Designing a nanobody against a Mycobacteriaceae ABM domain-containing protein

Target sequence: MAITVLLELRFKPESVAAARELFGRALQDTRNFEGNLVTDVIIDEADEAHWIIYERWDSVEHDEAYRAFRAAEGRLVDLPALLAEPAVKTRYLDSDV

Starting nanobody: QVQLVETGGGLVQAGGSLRLSCAASGRPLSAYAVAWFRQAPGTEREFVALIRIGGKTEYADSVKGRFVISRDNDKNMAYLQMNSLKSEDTAIYYCGAVIFSKNLDLTRPEVYQYWGQGTQVTVSS

The predicted pose of the binder on its target:
């Protein structure tokens, strides 16, 4: 069953350009990962350093496989230095409301 | 780098069964599509079975109904259960793994990034 993931990122103001470059490369891998249906970067209109990465995955298993990749072979070693605070990842189910 | 080691090969009578194991280390196998290929002397590696992230499987026509591929992500293992073995199943069996499998033809050996060293299966009549 398809699911949505929101990854909330708050960058240091001076790191926004570096963040764009890092995620420009990293999200190519994300979009090419099996089960990824959508990956979009959306940016707070009032704060260019505040992003949500909107992702859709074919299943929880596909999302978990992708996170395993990012914890190991695909680790973004430079990301922590760009963040003003820890990233927040939340998984959401679809609703018929 | 994921490292793959195949075990479970051996000599078996026609009609018998074997279970091959593919042990992964260094990286979580759950992030990979996994396949078994085989190679007899003087031939190229031949597709046998594959399992995708998310659990979908495919089999070569020659083994369908006799072989079952599976994985155990908690143990970082993949398996090939081989039943009703025939002399033409005699070969070296290799497990292969690939990440970023979304648009690849996984029945082709050249798409796989990592391989084990192989395990010999010999089926005597």
């Amino acid at each position: 069953m398809a699911i949505t993931v929101l990854l909330e990122l708050r960058f240091k103001p001076e790191s926004v350009a570096a963040a764009r470059e890092l995620f420009g490369r990293a999200l190519q891998d994300t979009r090419n990962f099996e089960g990824n249906l959508v990956t979009d970067v959306i940016i707070d209109e009032a704060d260019e350093a505040h992003w949500i990465i909107y992702e859709r995955w074919d299943s929880v298993e596909h999302d978990e496989a992708y996170r395993a990749f990012r914890a190991a072979e695909g680790r973004l070693v430079d990301l922590p230095a760009l963040l003003a605070e820890p990233a927040v990842k939340t998984r959401y189910l679809d609703s018929d409301v | 780098q994921v490292q793959l080691v195949e075990t479970g090969g051996g000599l078996v009578q026609a009609g018998g069964s074997l279970r091959l194991s593919c042990a992964a280390s260094g990286r979580p196998l759950s992030a990979y599509a996994v396949a078994w290929f085989r190679q007899a002397p003087g031939t190229e590696r031949e597709f046998v079975a594959l399992i995708r992230i998310g659990g979908k499987t495919e089999y070569a026509d020659s083994v369908k109904g006799r072989f079952v591929i599976s994985r155990d992500n908690d143990k970082n293992m993949a398996y090939l259960q081989m039943n009703s073995l025939k002399s033409e199943d005699t070969a070296i069996y290799y497990c292969g793994a690939v990440i970023f499998s979304k648009n690849l033809d996984l029945t082709r050996p050249e798409v796989y990034q990592y391989w084990g060293q192989g395990t010999q299966v010999t089926v005597s009549s």

The site on the target, an ABM domain-containing protein, combines a stretch from Asp29 to Asn36 with another from Glu61 to Glu73, each part helix and part loop. It offers the aromatic rings of Phe33 and Phe69 alongside polar Asn32 and acidic Glu34, Glu64 and Glu73. Numbering is sequential along each chain and follows no antibody scheme.

None of these nanobodies has been made or tested; structures and binding outcomes alike are computed. Each candidate is built from, and compared with, the best design so far, called the working design. Residues belong to the nanobody unless marked as the target's.

Q: Arg52 in CDR2 forms a salt bridge with target Glu34. Is Arg52→Lys predicted to strengthen or weaken binding?

A: It is predicted to strengthen it, and becomes the working design. Lys52 touches target Glu34 without the salt bridge, while Ser101 loses its hydrogen bond there and Lys102 leaves target Phe33. New backbone hydrogen bonds, from Ile53 and Gly54 to target Glu34 and from Gly54 to target His62, suggest that the smaller lysine lets CDR2 settle closer.

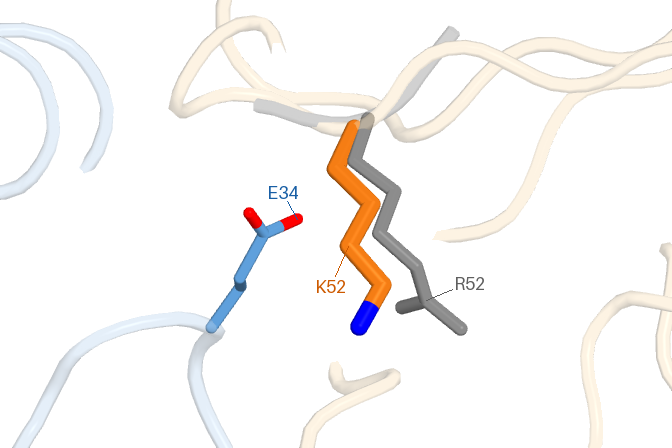
Arg52→Lys beside target Glu34, with the old side chain gray, the new one orange and the target blue. In every panel, a dashed line is a polar contact in that particular model; the description keeps to bonds found in a majority of the models.

Q: Ser30 in CDR1 only grazes target Ala65 and Ala68. Is predicted binding preserved, improved or reduced following Ser30→Arg?

A: Improved, so the substitution is kept. Arg30 lies against target Ala68 and forms a salt bridge with target Glu64, its length and positive charge probably suiting this acidic helix.

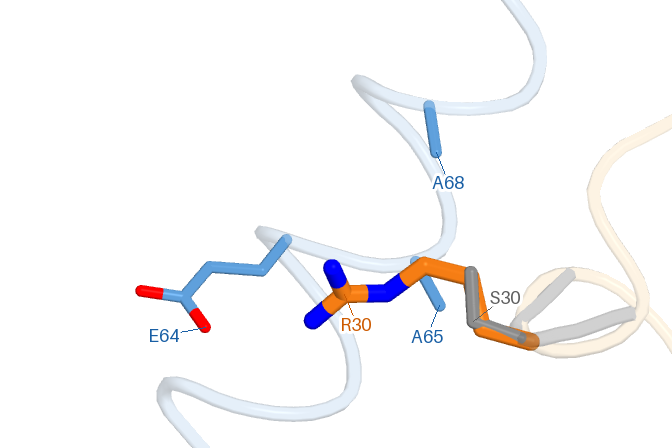
Ser30→Arg with target Glu64, Ala65 and Ala68.

Q: Ala33 in CDR1 brushes target Glu34. Is Ala33→Ser worth synthesizing for tighter binding?

A: No, it is predicted to bind far worse. Ser33 makes no lasting contact, and target Glu34 loses Lys52 and the backbone bonds from Ile53 and Gly54. Ile53 bonds to target His62 instead, and Ser101 to target Glu34. The added hydroxyl may unsettle the seating of CDR2.

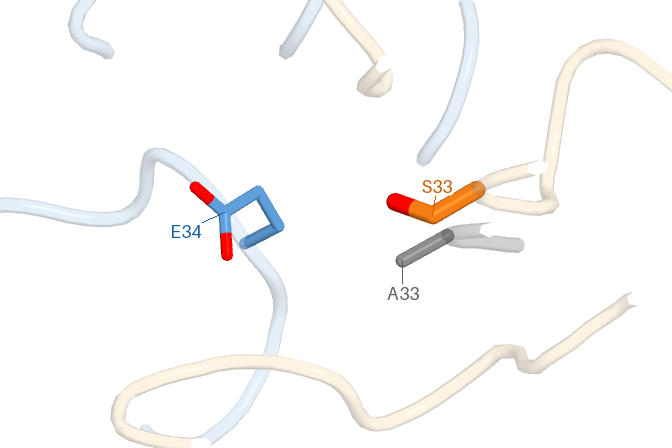
Ala33→Ser with target Glu34.

Q: Lys102 in CDR3 hydrogen-bonds to the backbone of target Arg31 and Asn36, and meets target Asn32 through packing and a backbone bond. Should Lys102→Gln strengthen or weaken binding?

A: It is predicted to weaken it. Gln102 keeps those contacts and adds bonds to the backbone of target Phe33 and Gly35, so contacts alone do not explain the loss. Perhaps the backbone oxygens here prefer a positive charge.

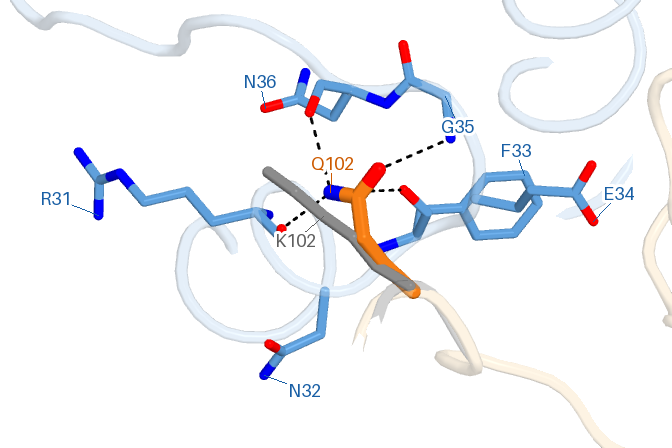
Lys102→Gln with target residues Arg31 through Asn36.

Q: Ser101, like Lys102, bonds backbone to backbone with target Asn32. Is predicted binding preserved, improved or reduced following Ser101→Gln with Lys102→Asn?

A: Greatly reduced. The candidate cannot be placed reliably on the target, so its contacts are unknown. Added bulk at 101 and lost charge at 102 could both contribute.

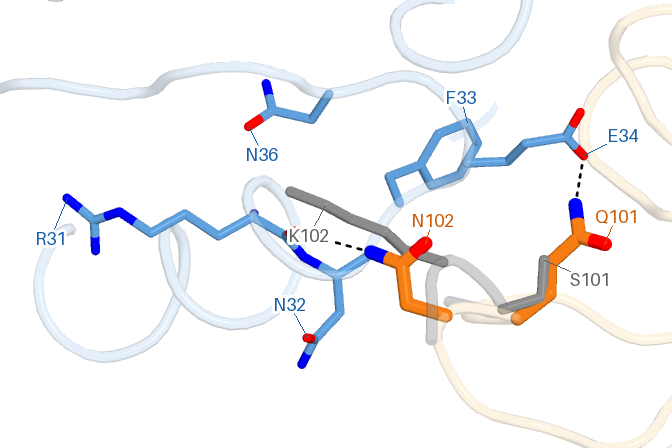
Ser101→Gln and Lys102→Asn with target Arg31, Asn32, Phe33, Glu34 and Asn36.

Q: Ala31 in CDR1 rests on target Phe69. Is Ala31→Phe worth making if the goal is tighter binding?

A: No, weaker binding is expected. The ring reaches target Phe33, Ala65, Ala68, Phe69 and Ala72, but Pro28 comes away from target Ala68. Despite its wider contact, the large side chain may push CDR1 out of place.

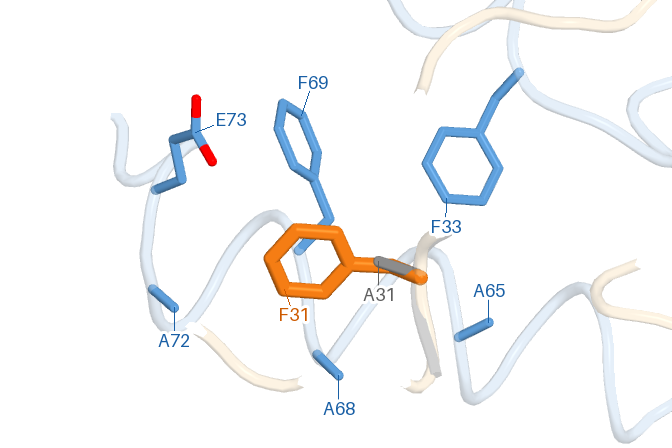
Ala31→Phe with target Phe33, Ala65, Ala68, Phe69 and Ala72.

Q: Pro28 in CDR1 sits against target Ala68 and Ala72. Is Pro28→Lys predicted to strengthen or weaken binding?

A: Neither; predicted binding stays about the same, and the working design stands. Lys28 only skims target Glu73, and Ala31 loses target Phe69, suggesting that the proline's packing is dispensable.

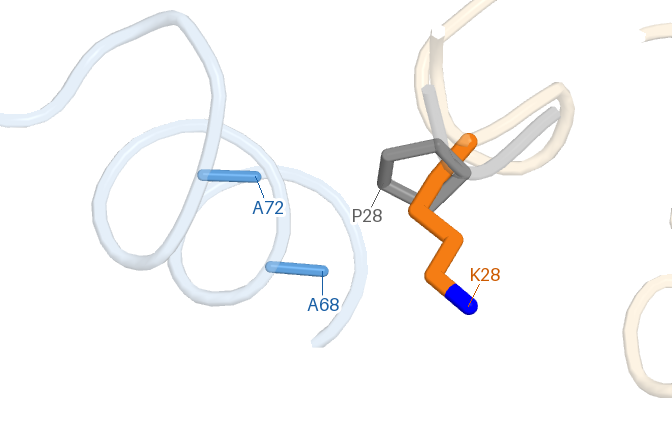
Pro28→Lys with target Ala68 and Ala72.

Q: Ser101 holds target Asn32 through its backbone. Does Ser101→Thr preserve, improve or reduce predicted binding?

A: It reduces it. The backbone bond survives and the contacts offer no explanation, though threonine's extra methyl group may fit poorly in the loop.

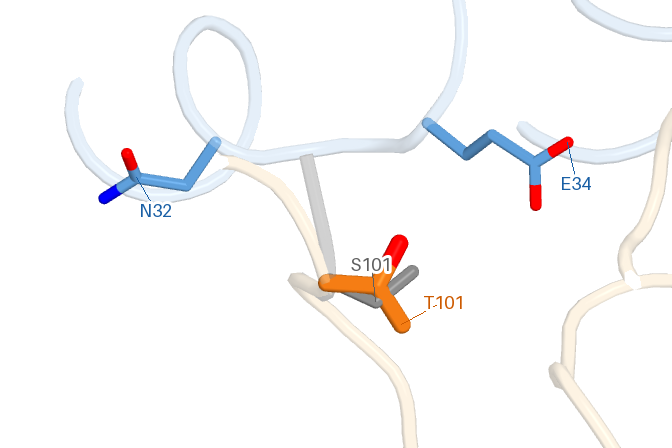
Ser101→Thr with target Asn32 and Glu34.

Q: Ser101→Leu replaces the same backbone partner of target Asn32. Is it worth synthesizing for tighter binding?

A: No, predicted binding is far worse. Leu101 leans on target Asn32 but loses the backbone bond. The Gly54 bonds to target Glu34 and His62 also go, as does the Arg27 salt bridge to target Glu73. New contacts, including a Tyr114 hydrogen bond to target Glu73, suggest that the bulk shifts the whole interface.

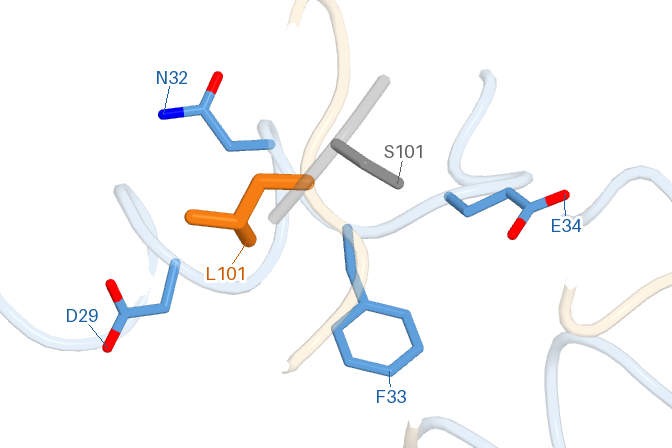
Ser101→Leu with target Asp29, Asn32, Phe33 and Glu34.

Q: Lys52 touches target Glu34, Ile53 nestles among target Phe33, Glu34, His62 and Ala65, and Ile99 in CDR3 meets target Phe33 and Phe69. Do Lys52→Asn, Ile53→Asn and Ile99→His together strengthen or weaken predicted binding?

A: They weaken it greatly, leaving no trustworthy model of the complex. Polar side chains probably cover the target's aromatic rings poorly, but no single substitution can be blamed.

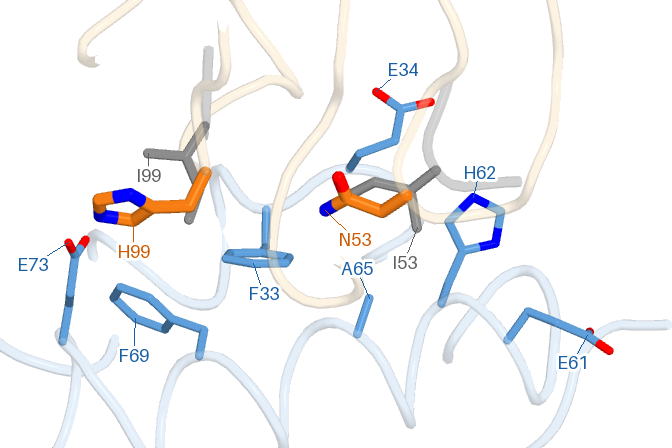
Ile53→Asn and Ile99→His with target Phe33, Glu34, His62, Ala65 and Phe69.

Q: Pro28 contacts target Ala68 and Ala72, while Phe100 in CDR3 spans target Asp29, Asn32, Phe33 and Phe69. Is predicted binding preserved, improved or reduced following Pro28→Thr with Phe100→Ile?

A: Improved, and both enter the working design. Thr28 just brushes target Ala68, and Ile100 keeps the ring's partners except target Phe33. The benefit may be indirect: Arg27 now meets target Ala72, Lys102 meets target Phe33, and Asn103 hydrogen-bonds to target Asn32. Neither substitution can be credited alone.

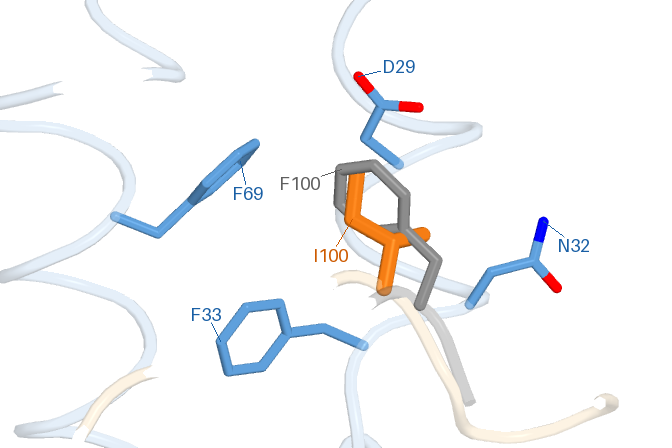
Phe100→Ile with target Asp29, Asn32, Phe33 and Phe69.

Q: Arg30 pairs with target Glu64 and touches target Ala68, while Ala31 now only grazes target Phe33, Ala65, Ala68 and Phe69. Is Arg30→His with Ala31→Thr worth making for tighter binding?

A: No, it is predicted to bind worse. His30 keeps target Ala68, Thr31 presses on target Ala65 and Ala68, and Ile100 reaches target Phe33. The salt bridge is gone, however, which probably outweighs the added packing.

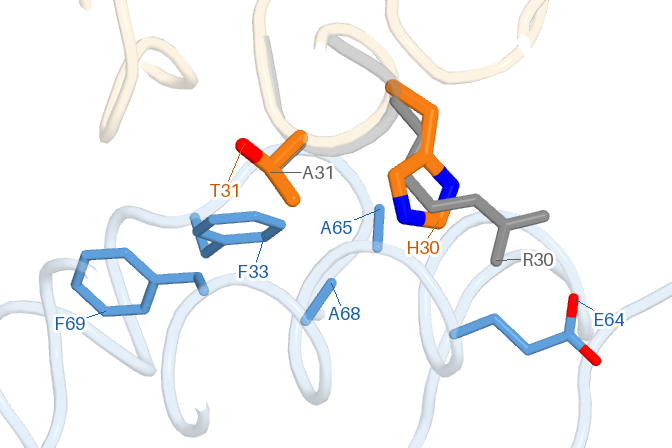
Arg30→His and Ala31→Thr with target Phe33, Glu64, Ala65, Ala68 and Phe69.

Q: Arg27 in CDR1 lies along target Ala72 and Glu73, Ile53 contacts target Phe33, Glu34, His62 and Ala65, and Ser101 bonds to target Asn32. Should Arg27→Asn, Ile53→Gly and Ser101→Tyr strengthen or weaken binding?

A: Together they are predicted to weaken it sharply. Asn27 has no stable partner, Gly53 scarcely reaches target Glu61, and Gly54 loses its backbone bonds. Tyr101 bonds to target Asp29 and touches target Asn32 and Phe33, and Lys52 gains a salt bridge to target Glu34. Lost packing at 53 and bulk at 101 are both plausible causes.

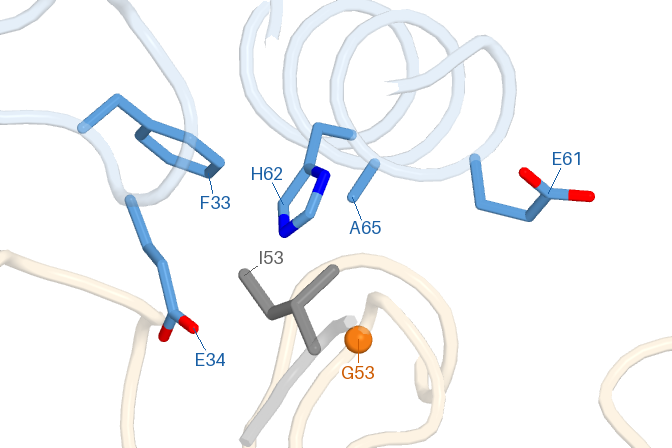
Ile53→Gly with target Phe33, Glu34, Glu61, His62 and Ala65.

Q: Ile99 rests against target Phe33 and Phe69. Is predicted binding preserved, improved or reduced following Ile99→Val?

A: Preserved, and the working design is unchanged. Valine reaches both rings, so isoleucine's extra carbon appears unnecessary.

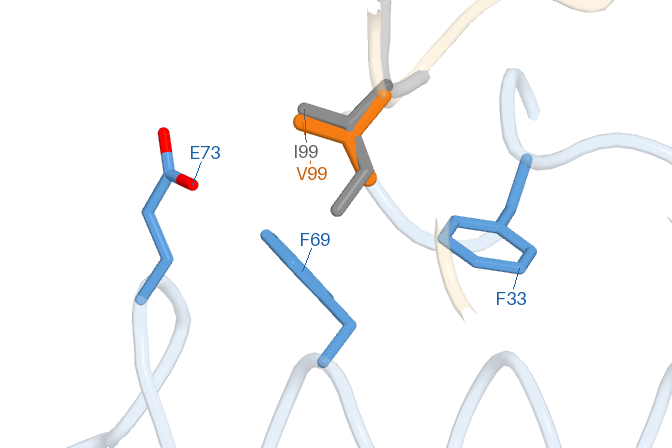
Ile99→Val with target Phe33, Phe69 and Glu73.

Q: Arg27 contacts target Ala72 and Glu73, and Ser101 bonds to target Asn32. Is Arg27→Leu with Ser101→Ala worth synthesizing for tighter binding?

A: Probably not; predicted binding looks unchanged, and the candidate is set aside. Leu27 only skims target Glu73, and Lys102 leaves target Phe33. Ala101 keeps the backbone bond, suggesting that small size matters more there than the hydroxyl.

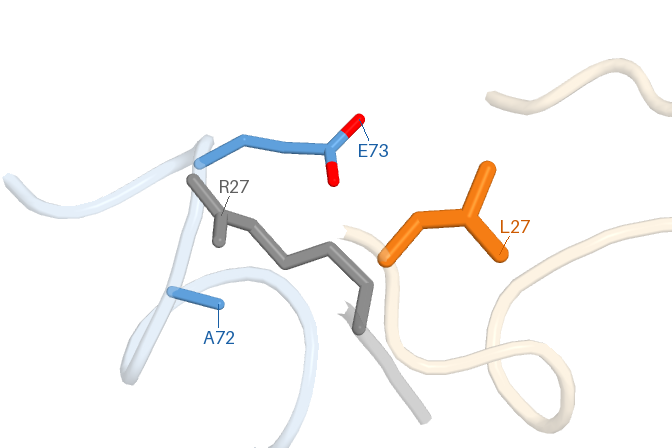
Arg27→Leu with target Ala72 and Glu73.

Q: Arg27→His alone replaces that same neighbor of target Ala72 and Glu73. Is it predicted to strengthen or weaken binding?

A: Neither, so Arg27 stays. His27 retains target Ala72, and Ile100 picks up target Phe33. Arginine's charge seems to matter little here.

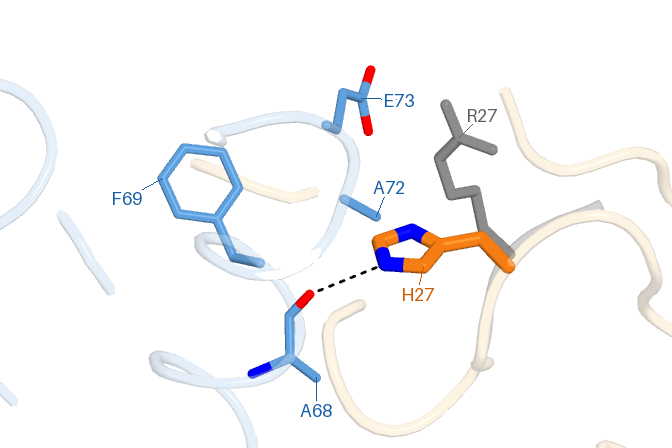
Arg27→His with target Ala68, Phe69, Ala72 and Glu73.

Q: Arg27 touches target Ala72 and Glu73, Ile99 touches target Phe33 and Phe69, and Ile100 touches target Asp29, Asn32 and Phe69. Do Arg27→Leu, Ile99→Val and Ile100→Phe preserve, improve or reduce predicted binding?

A: They improve it, and all are carried forward. Leu27 grazes target Glu73, Val99 keeps both rings, and the restored Phe100 adds target Phe33. Thr28 now hydrogen-bonds to target Glu73 through side chain and backbone, and Arg30 lies against target Glu64, although Gly54 loses target His62 and Lys102 loses target Phe33. Fuller aromatic packing and a resettled CDR1 may both help, but the gain belongs to the combination.

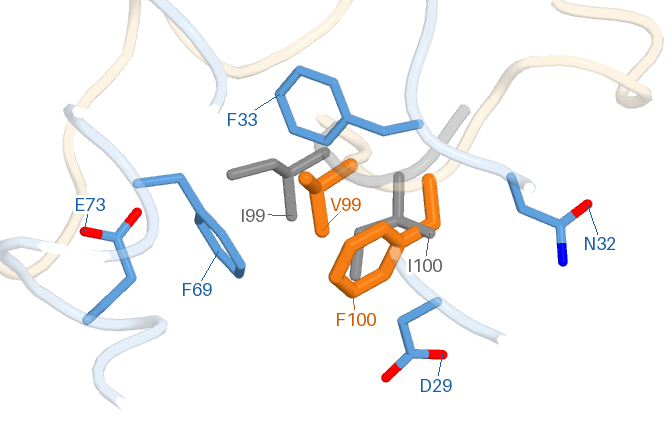
Ile99→Val and Ile100→Phe with target Asp29, Asn32, Phe33, Phe69 and Glu73.

Q: Leu27 brushes target Glu73, Arg30 pairs with target Glu64 and touches target Ala68, and Ser101 bonds to target Asn32. Is a candidate with Leu27→Trp, Arg30→Asp and Ser101→Thr worth making for tighter binding?

A: No, it is expected to bind far worse. Thr101 keeps its bond, but Trp27 finds no lasting partner and Asp30 merely skims target Ala65 and Ala68. Thr28 loses its side-chain bond to target Glu73, Ala31 leaves target Phe33, and Tyr32 leaves target Phe69. Repulsion between Asp30 and target Glu64 may loosen CDR1, adding to the penalty seen with Thr101 alone.

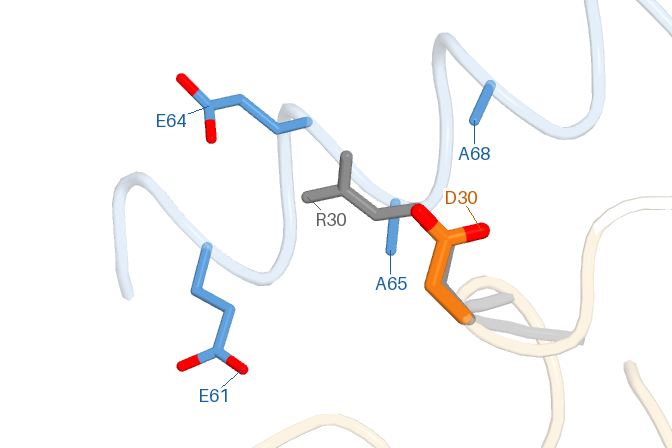
Arg30→Asp with target Glu61, Glu64, Ala65 and Ala68.

The best design overall carries Arg27→Leu, Pro28→Thr, Ser30→Arg, Arg52→Lys and Ile99→Val. It is predicted to bind far better than the starting nanobody, and its interface is modelled with confidence.

Final sequence: QVQLVETGGGLVQAGGSLRLSCAASGLTLRAYAVAWFRQAPGTEREFVALIKIGGKTEYADSVKGRFVISRDNDKNMAYLQMNSLKSEDTAIYYCGAVVFSKNLDLTRPEVYQYWGQGTQVTVSS

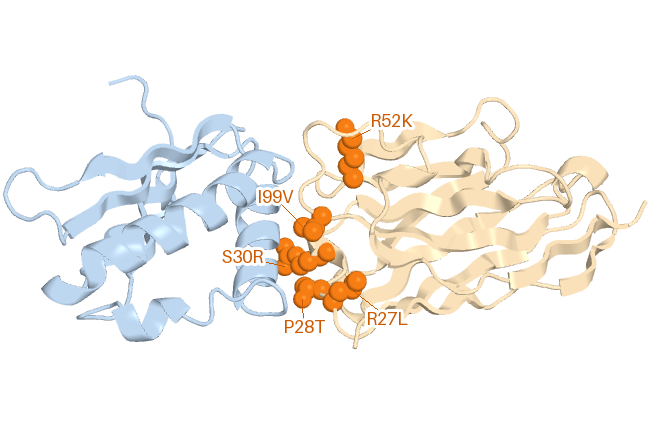
The whole final complex, with the target pale blue, the nanobody pale orange and the side chains that differ from the start as orange spheres.

The predictions favor hydrophobic cover for target Phe33 and Phe69, supplied by Ile53, valine or isoleucine at 99, and Phe100, where isoleucine also serves. Around this core they favor Arg30 facing target Glu64, Lys102 against the target backbone at Arg31 and Asn36, and Lys52 beside target Glu34, with the CDR2 backbone bonded to that glutamate. Hydrogen bonds from Thr28 and Tyr32 to target Glu73, and from residues 101 to 103 to target Asn32, complete the interface, while position 27 tolerates several side chains.

They also favor small residues at the nanobody's apparent tight spots: alanine at 31 and 33, and serine or alanine at 101. They argue against adding bulk there, removing the positive charge at 30 or 102, or making the hydrophobic core polar. A side chain that touches more of the target is no guarantee of better predicted binding, especially when backbone hydrogen bonds are lost in exchange.